# Antibody Fv variants against ferrous iron transport protein A

The binder covers a surface of ferrous iron transport protein A from Pasteurellaceae that is made of an exposed hydrophobic loop, the end of a strand, and neighbouring helices and loops rich in charged residues. Nothing here comes from a binding experiment: structures and outcomes alike are computed.

Target: MQPISLLELKKGQSAVINSILHNPEFGSLDSTVTRRLRDLGFCEKTAITVIAHGFLGSPLAVRLANGAQFSLRAQEAAKIQCCRG

Starting Fv: VH: DVQLQESGPSLVKPSQTLSLTCSVTGDSITSDQWSWIRKFPGNRLEYMGFVKESGSAYYNPSLKSRISITRDTSKNQYYLDLNSVTTEDTATYYCANMRFGYWGQGTLVTVSA VL: DIVLTQSPATLSVTPGNSVSLSCRASQSIRDDLHWYQQKSHESPRLLIKYTSIRHSGIPSRFSGSGSGTDFTLSINSVETEDFGMYFCQQSESQPYTFGGGTKLEIK

Modelled complex:
Amino acid sequence: MQPISLLELKKGQSAVINSILHNPEFGSLDSTVTRRLRDLGFCEKTAITVIAHGFLGSPLAVRLANGAQFSLRAQEAAKIQCCRG
Amino acid sequence: DVQLQESGPSLVKPSQTLSLTCSVTGDSITSDQWSWIRKFPGNRLEYMGFVKESGSAYYNPSLKSRISITRDTSKNQYYLDLNSVTTEDTATYYCANMRFGYWGQGTLVTVSA
Amino acid sequence: DIVLTQSPATLSVTPGNSVSLSCRASQSIRDDLHWYQQKSHESPRLLIKYTSIRHSGIPSRFSGSGSGTDFTLSINSVETEDFGMYFCQQSESQPYTFGGGTKLEIK
């Protein structure tokens, strides 16, 4: 089962977070971004649903299993790998 | 796999309406946003507009009084109507899903008396 | 409207060498800049979205960088199949606009 980027999910689709990847665009700040995402609840095995997105997929509005909603930019969302199912 | 195919006339007279069809296979047109883009002679690209998942459309303001983008979900097709064309509307017209990078092959429409 | 200015208009390169293509926006577009390739008689091909995210299936020799108003598409070790037109496109502000293009040709 190949994980896919959160950016590839369509509106209304749900998936389970598999991992949070390094994103070179953040440079030395990447570990801080990863920590912030985990602090907000973006953790392995957490269910996530795309509830809306902008043109070309960003910003991406998502809802976690606990009902919390967030707006992610493409570069943040690209770090989150998901499995459907 | 997703495929898009433009169809319609290749020659339209000035003042008439240019009407094109985009036929989509491999995905539902209600699941995403679907666009029309045109390329003029001289390699200038113009984003014309798109139809949303809801069925409503966004139009480039420069075209807003002349353009309509609609769809027929039972045929999995969406359409471009451009009214009152002039020779300046001569271009290659593309249908596309911009988010996932699916484009039709393009169709040249010439506006000539 | 946001104007995207691409430079150079034409870039000649020997296969195997690396190149950088520039796109400059008339105002900040944050990271909402995308790159397309178009070869003769073909449709545009999405290469890079949101400045630096390589689209699925795009070779790793293509990379993007920049922010705000200045953006770069880099091609490491250009291959003969890479020759053609390259366009940038912004989605920060309606109407969405394209740059005028850079032609990449064999030296």

HC and LC denote the binder's heavy and light chains, each numbered sequentially; residues without a chain label belong to the target. Initially, HC CDR3 and several LC residues surround F55 and L56, while LC CDR2 reaches E25, A74 and Q75. Each variant is built on, and compared with, the best design so far.

## HC M98D

HC M98D, in CDR3, is expected to enhance affinity and is carried forward. The methionine packs against F55 and L56; the aspartate still touches F55 and forms a main-chain hydrogen bond with L56. HC Y47 and HC F50 leave F55, and HC R99 leaves L56, but LC H34 gains F55, and LC L46 and LC K49 gain L56. The shorter side chain may let the target loop settle toward the light chain.

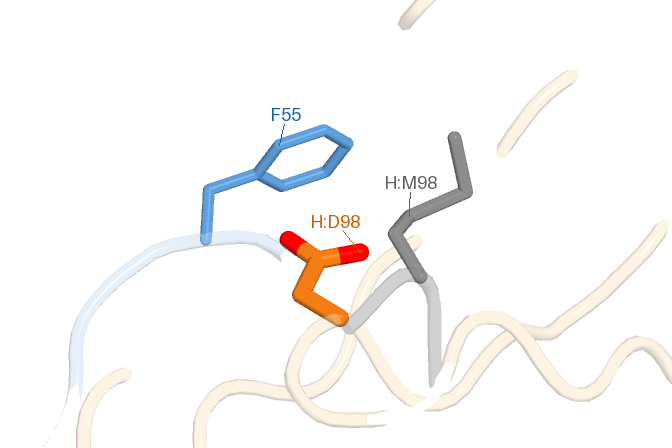
HC M98D beside F55, with the old binder laid onto the new pose (old side chain gray, new orange, target residues blue). Here and below, any dashes link polar atoms that lie close in one sampled model; the text counts only contacts that most of the models share.

## LC S91N

With LC S91N, in CDR3, computed binding goes down sharply. The serine lies against F55, whereas the variant has no reliable bound arrangement. The larger amide may fit poorly here. Serine stays.

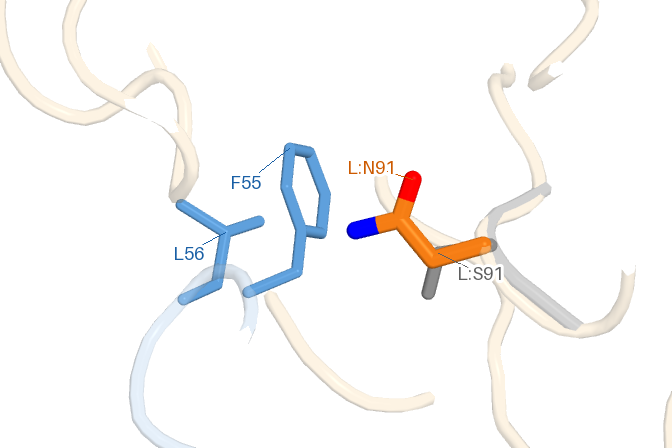
LC S91N near F55 and L56, with the variant laid onto the earlier pose.

## HC R99F

HC R99F, in CDR3, underperforms badly in silico and is dropped. The arginine hydrogen-bonds to the backbone of L7 and L9 and packs against H53 and G57. With phenylalanine, the complex cannot be modelled with confidence. A rigid ring probably cannot follow the path of the flexible arginine, and it offers no replacement hydrogen bonds.

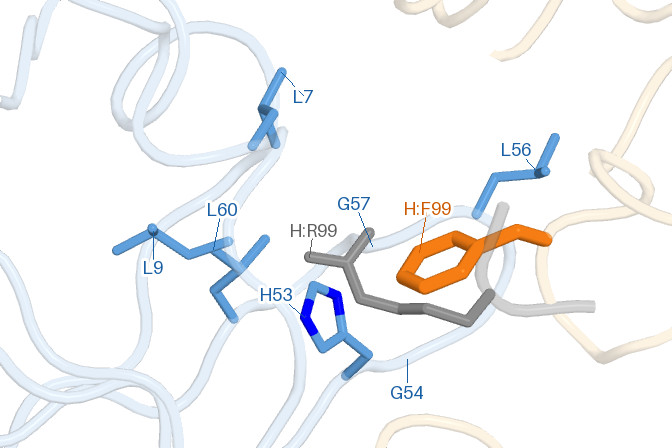
HC R99F among L7, L9, H53 and G57.

## LC S91A

LC S91A is predicted to diminish binding greatly and is not kept. Again the serine's contact with F55 gives way to an uncertain pose. Because alanine is smaller, crowding cannot explain both substitutions. The hydroxyl may support the local structure, though no hydrogen bond to the target is seen.

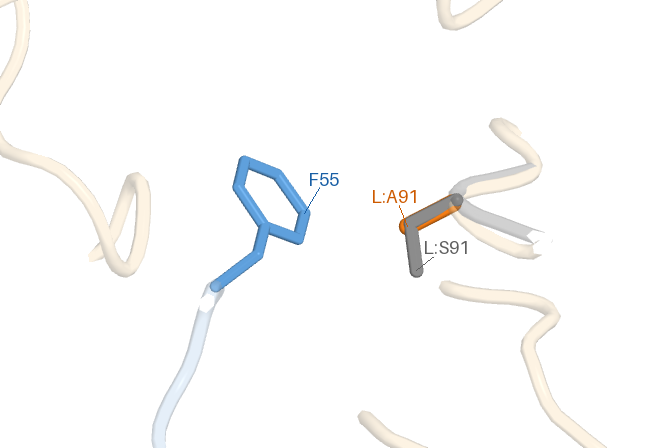
LC S91A beside F55, with the variant laid onto the earlier pose.

## LC Y50R

LC Y50R, in CDR2, is expected to reduce affinity, so tyrosine is retained. The tyrosine packs against L56, S58 and A74, hydrogen-bonds to the F55 backbone, and bonds to Q75 through its own backbone. Arginine keeps the S58 and A74 contacts and bonds to the L56 backbone, but loses the rest. Nearby, LC S52 loses its bond to Q75. The flat ring seems better suited to bridging the loop and the helix.

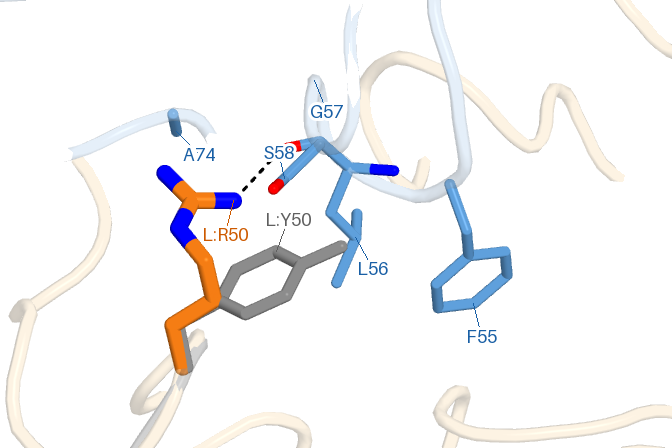
LC Y50R near F55, L56, S58 and A74, with the old binder laid onto the new pose.

## HC R99A

HC R99A outperforms the best design so far in silico and replaces it. Alanine gives up the arginine's bonds to L7 and L9, but keeps the H53 contact and forms main-chain hydrogen bonds with L56 and G57. HC F100 now also packs against H53. A small side chain probably lets the two backbones pair closely, which phenylalanine would obstruct.

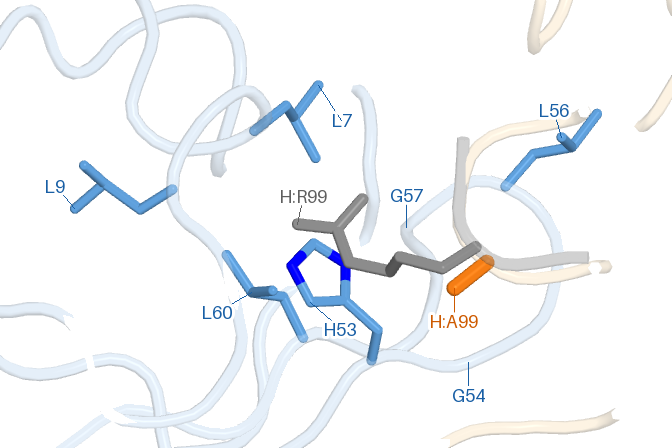
HC R99A among L7, L9, H53, L56 and G57.

## HC D98M, HC A99T and LC D31T

Together, HC D98M, HC A99T and LC D31T are predicted to diminish binding severely, and none is kept. Methionine preserves the aspartate's contacts, so the main-chain bond to L56 does not require aspartate. The branched threonine at HC 99 touches H53 but loses both of alanine's main-chain bonds. In CDR1, LC D31T trades a salt bridge with R73 for a hydrogen bond to Q75. Either loss could matter.

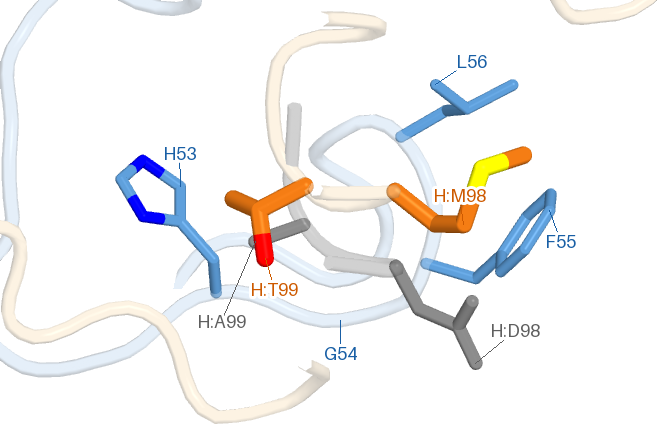
HC D98M and HC A99T beside H53, G54, F55 and L56.

## HC S31D

HC S31D, in CDR1, leaves computed binding essentially unchanged and is not adopted. The serine only grazes K11, and the aspartate makes no lasting contact despite its complementary charge. HC E53 meanwhile loses its salt bridge with K11.

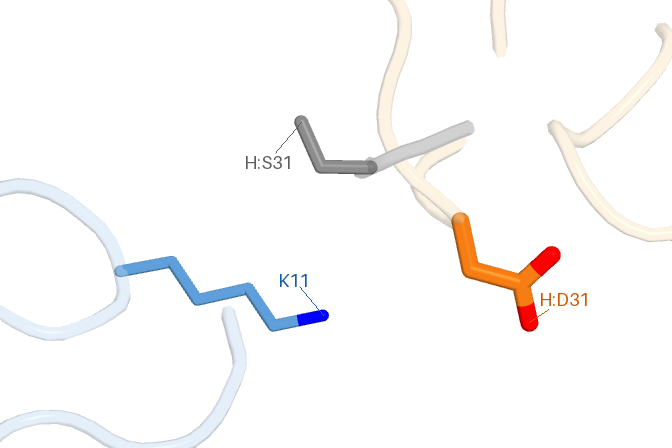
HC S31D near K11.

## HC E53Y, HC D98L, HC A99S and LC Y96F

When HC E53Y, HC D98L, HC A99S and LC Y96F are combined, computed binding goes down steeply, and the set is discarded. No dependable pose emerges. The mutations remove the acid that pairs with K11, alter both CDR3 residues bonded to the target loop, and strip the hydroxyl from a ring touching F55. Their effects cannot be separated.

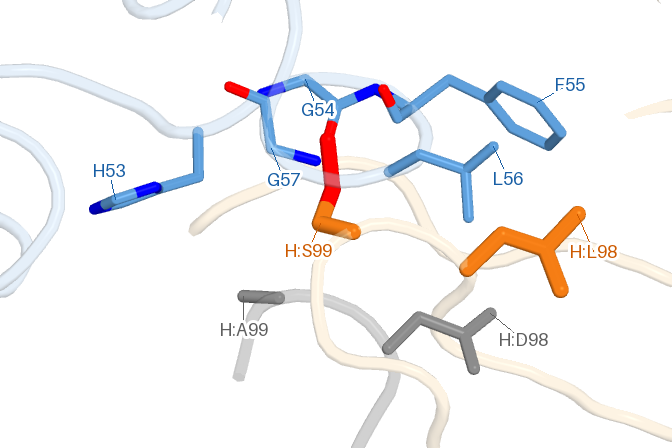
HC D98L and HC A99S beside the stretch from H53 to G57.

## HC S31D, LC H55Q and LC Q94S

The combination of HC S31D, LC H55Q and LC Q94S is predicted to boost binding, and all three are carried forward. HC 31 only brushes K11 before and after, and neither LC position, in CDR2 and CDR3 respectively, holds a persistent target contact. The contacts do not explain the gain, and HC S31D alone makes no clear difference.

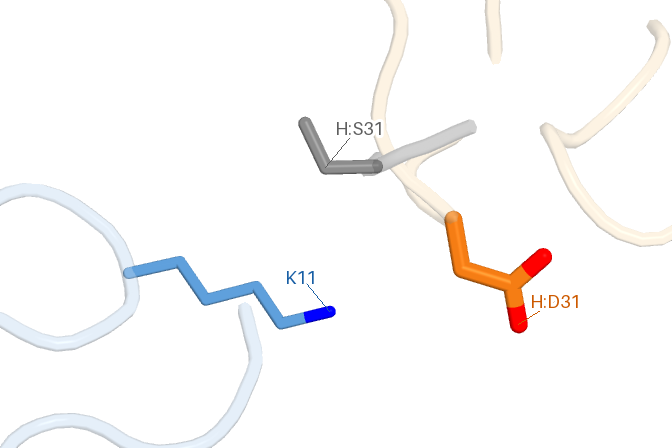
HC S31D and the nearby K11.

## HC G101Y, LC R30D, LC K49I and LC Q89R

A variant carrying HC G101Y, LC R30D, LC K49I and LC Q89R underperforms by a wide margin in silico and is set aside. Its placement on the target is uncertain. LC R30D removes a positive charge near R73, which should help in principle. However, HC G101 and framework residue LC K49 border L56, and LC Q89 touches F55. Added bulk or charge around these hydrophobic residues may be responsible.

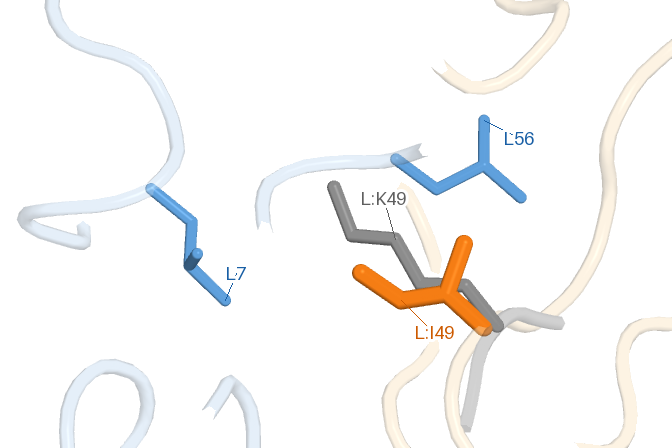
LC K49I near L7 and L56, with the variant laid onto the earlier pose.

## HC Q33H, HC E53D, HC Y58D and LC E92R

HC Q33H, HC E53D, HC Y58D and LC E92R are jointly expected to enhance affinity, and all are retained. In CDR2, HC D53 forms a salt bridge with K11, which the glutamate no longer holds steadily in the preceding design. HC 33 loses a marginal touch on F55, while HC 58 and LC 92 have no stable target contact in either form. The salt bridge is a plausible contributor, but no variant isolates it.

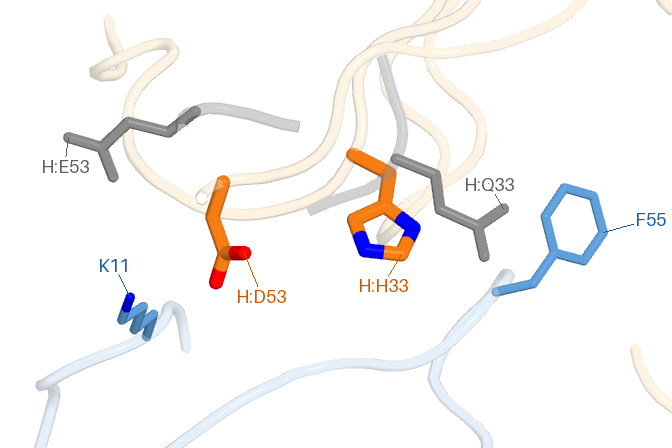
HC E53D and HC Q33H with K11 and F55.

## LC S91P

LC S91P is expected to reduce affinity drastically and is rejected. Serine's contact with F55 is again replaced by an unresolved pose. Proline removes the hydroxyl and constrains the backbone. All three replacements are consistent with a site that needs both small size and serine's polar group.

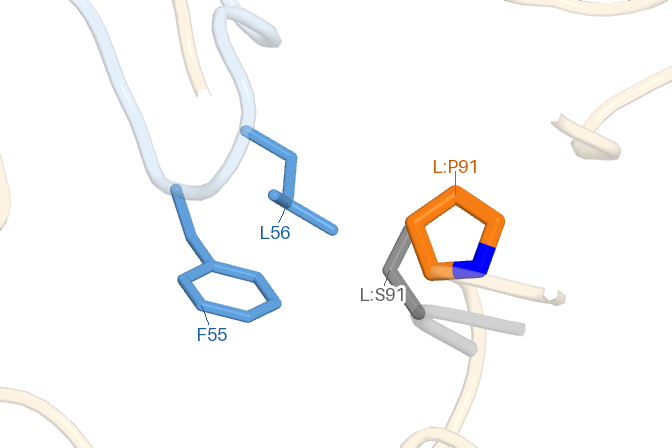
LC S91P beside F55 and L56.

## HC F100Y, LC D31E, LC K49D and LC S52Y

With HC F100Y, LC D31E, LC K49D and LC S52Y, computed binding goes down markedly, so none is adopted. Tyrosine at HC 100 keeps K10 and H53 and bonds to the K11 backbone, but loses E8. LC E31 has the same charge as aspartate yet fails to keep the R73 salt bridge. LC D49 still touches L56. LC Y52 packs against E25 and Q75 without the serine's hydrogen bonds to them. The lost polar pairings may outweigh the new contacts.

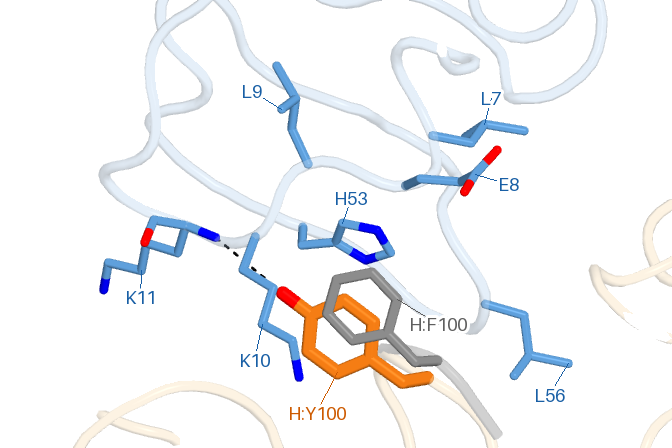
HC F100Y near E8, K10, K11 and H53.

## HC A99S, HC F100I, LC S52R and LC Y96N

HC A99S, HC F100I, LC S52R and LC Y96N together are predicted to diminish binding substantially and are not kept. HC S99 preserves alanine's contacts. HC I100 loses the ring's packing against E8, K10 and H53, and LC N96 scarcely reaches F55. LC R52 gains a salt bridge with E25 but gives up the bond to Q75. Removing two aromatic contacts is a likely cause, though it is not tested separately.

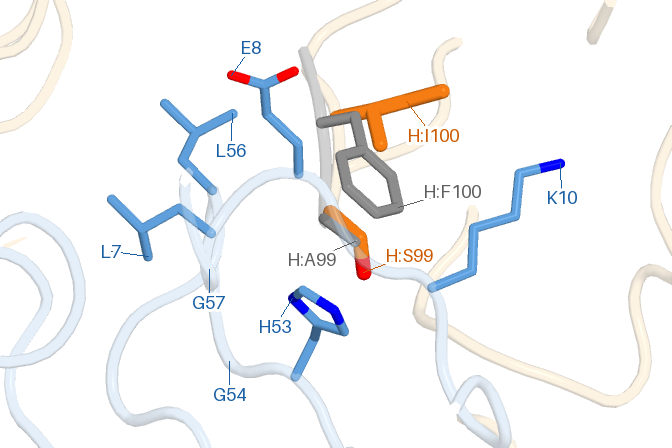
HC A99S and HC F100I near E8, K10, H53 and G57.

## The resulting design

The best design overall carries HC S31D, Q33H, E53D, Y58D, M98D and R99A, with LC H55Q, E92R and Q94S. It far outperforms the starting Fv in silico, and its interface is modelled with confidence.

Final Fv: VH: DVQLQESGPSLVKPSQTLSLTCSVTGDSITDDHWSWIRKFPGNRLEYMGFVKDSGSADYNPSLKSRISITRDTSKNQYYLDLNSVTTEDTATYYCANDAFGYWGQGTLVTVSA VL: DIVLTQSPATLSVTPGNSVSLSCRASQSIRDDLHWYQQKSHESPRLLIKYTSIRQSGIPSRFSGSGSGTDFTLSINSVETEDFGMYFCQQSRSSPYTFGGGTKLEIK

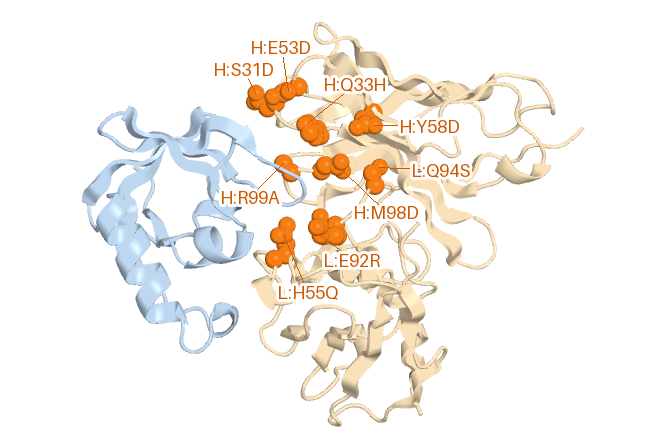
The final complex, with the target pale blue, the binder pale orange and side chains that differ from the start as orange spheres.

## What this target wants from a binder

The predictions favor a close fit around F55 and L56, supplied by LC H34, L46, K49, Y50, Q89, S91 and Y96. Single mutations support serine at LC 91, tyrosine at LC 50, and the short aspartate and alanine at HC 98 and 99, where the main chain pairs with the target loop.

Evidence from contacts and combined mutations is less direct. It favors phenylalanine at HC 100 against E8, K10 and H53, an aromatic ring at LC 96, and a small hydrogen-bonding residue at LC 52 for E25 and Q75. LC I53 adds hydrophobic packing against L7, A74 and A78. At the rim, aspartates suit the basic residues: LC 31 pairs with R73, and HC 31 and HC 53 both pair with K11 in the final model.

The predictions argue against replacing LC S91, putting arginine at LC 50, or placing a bulky ring at HC 99. More tentatively, they also disfavor crowding F55 and L56 or giving up aromatic packing for an extra polar contact.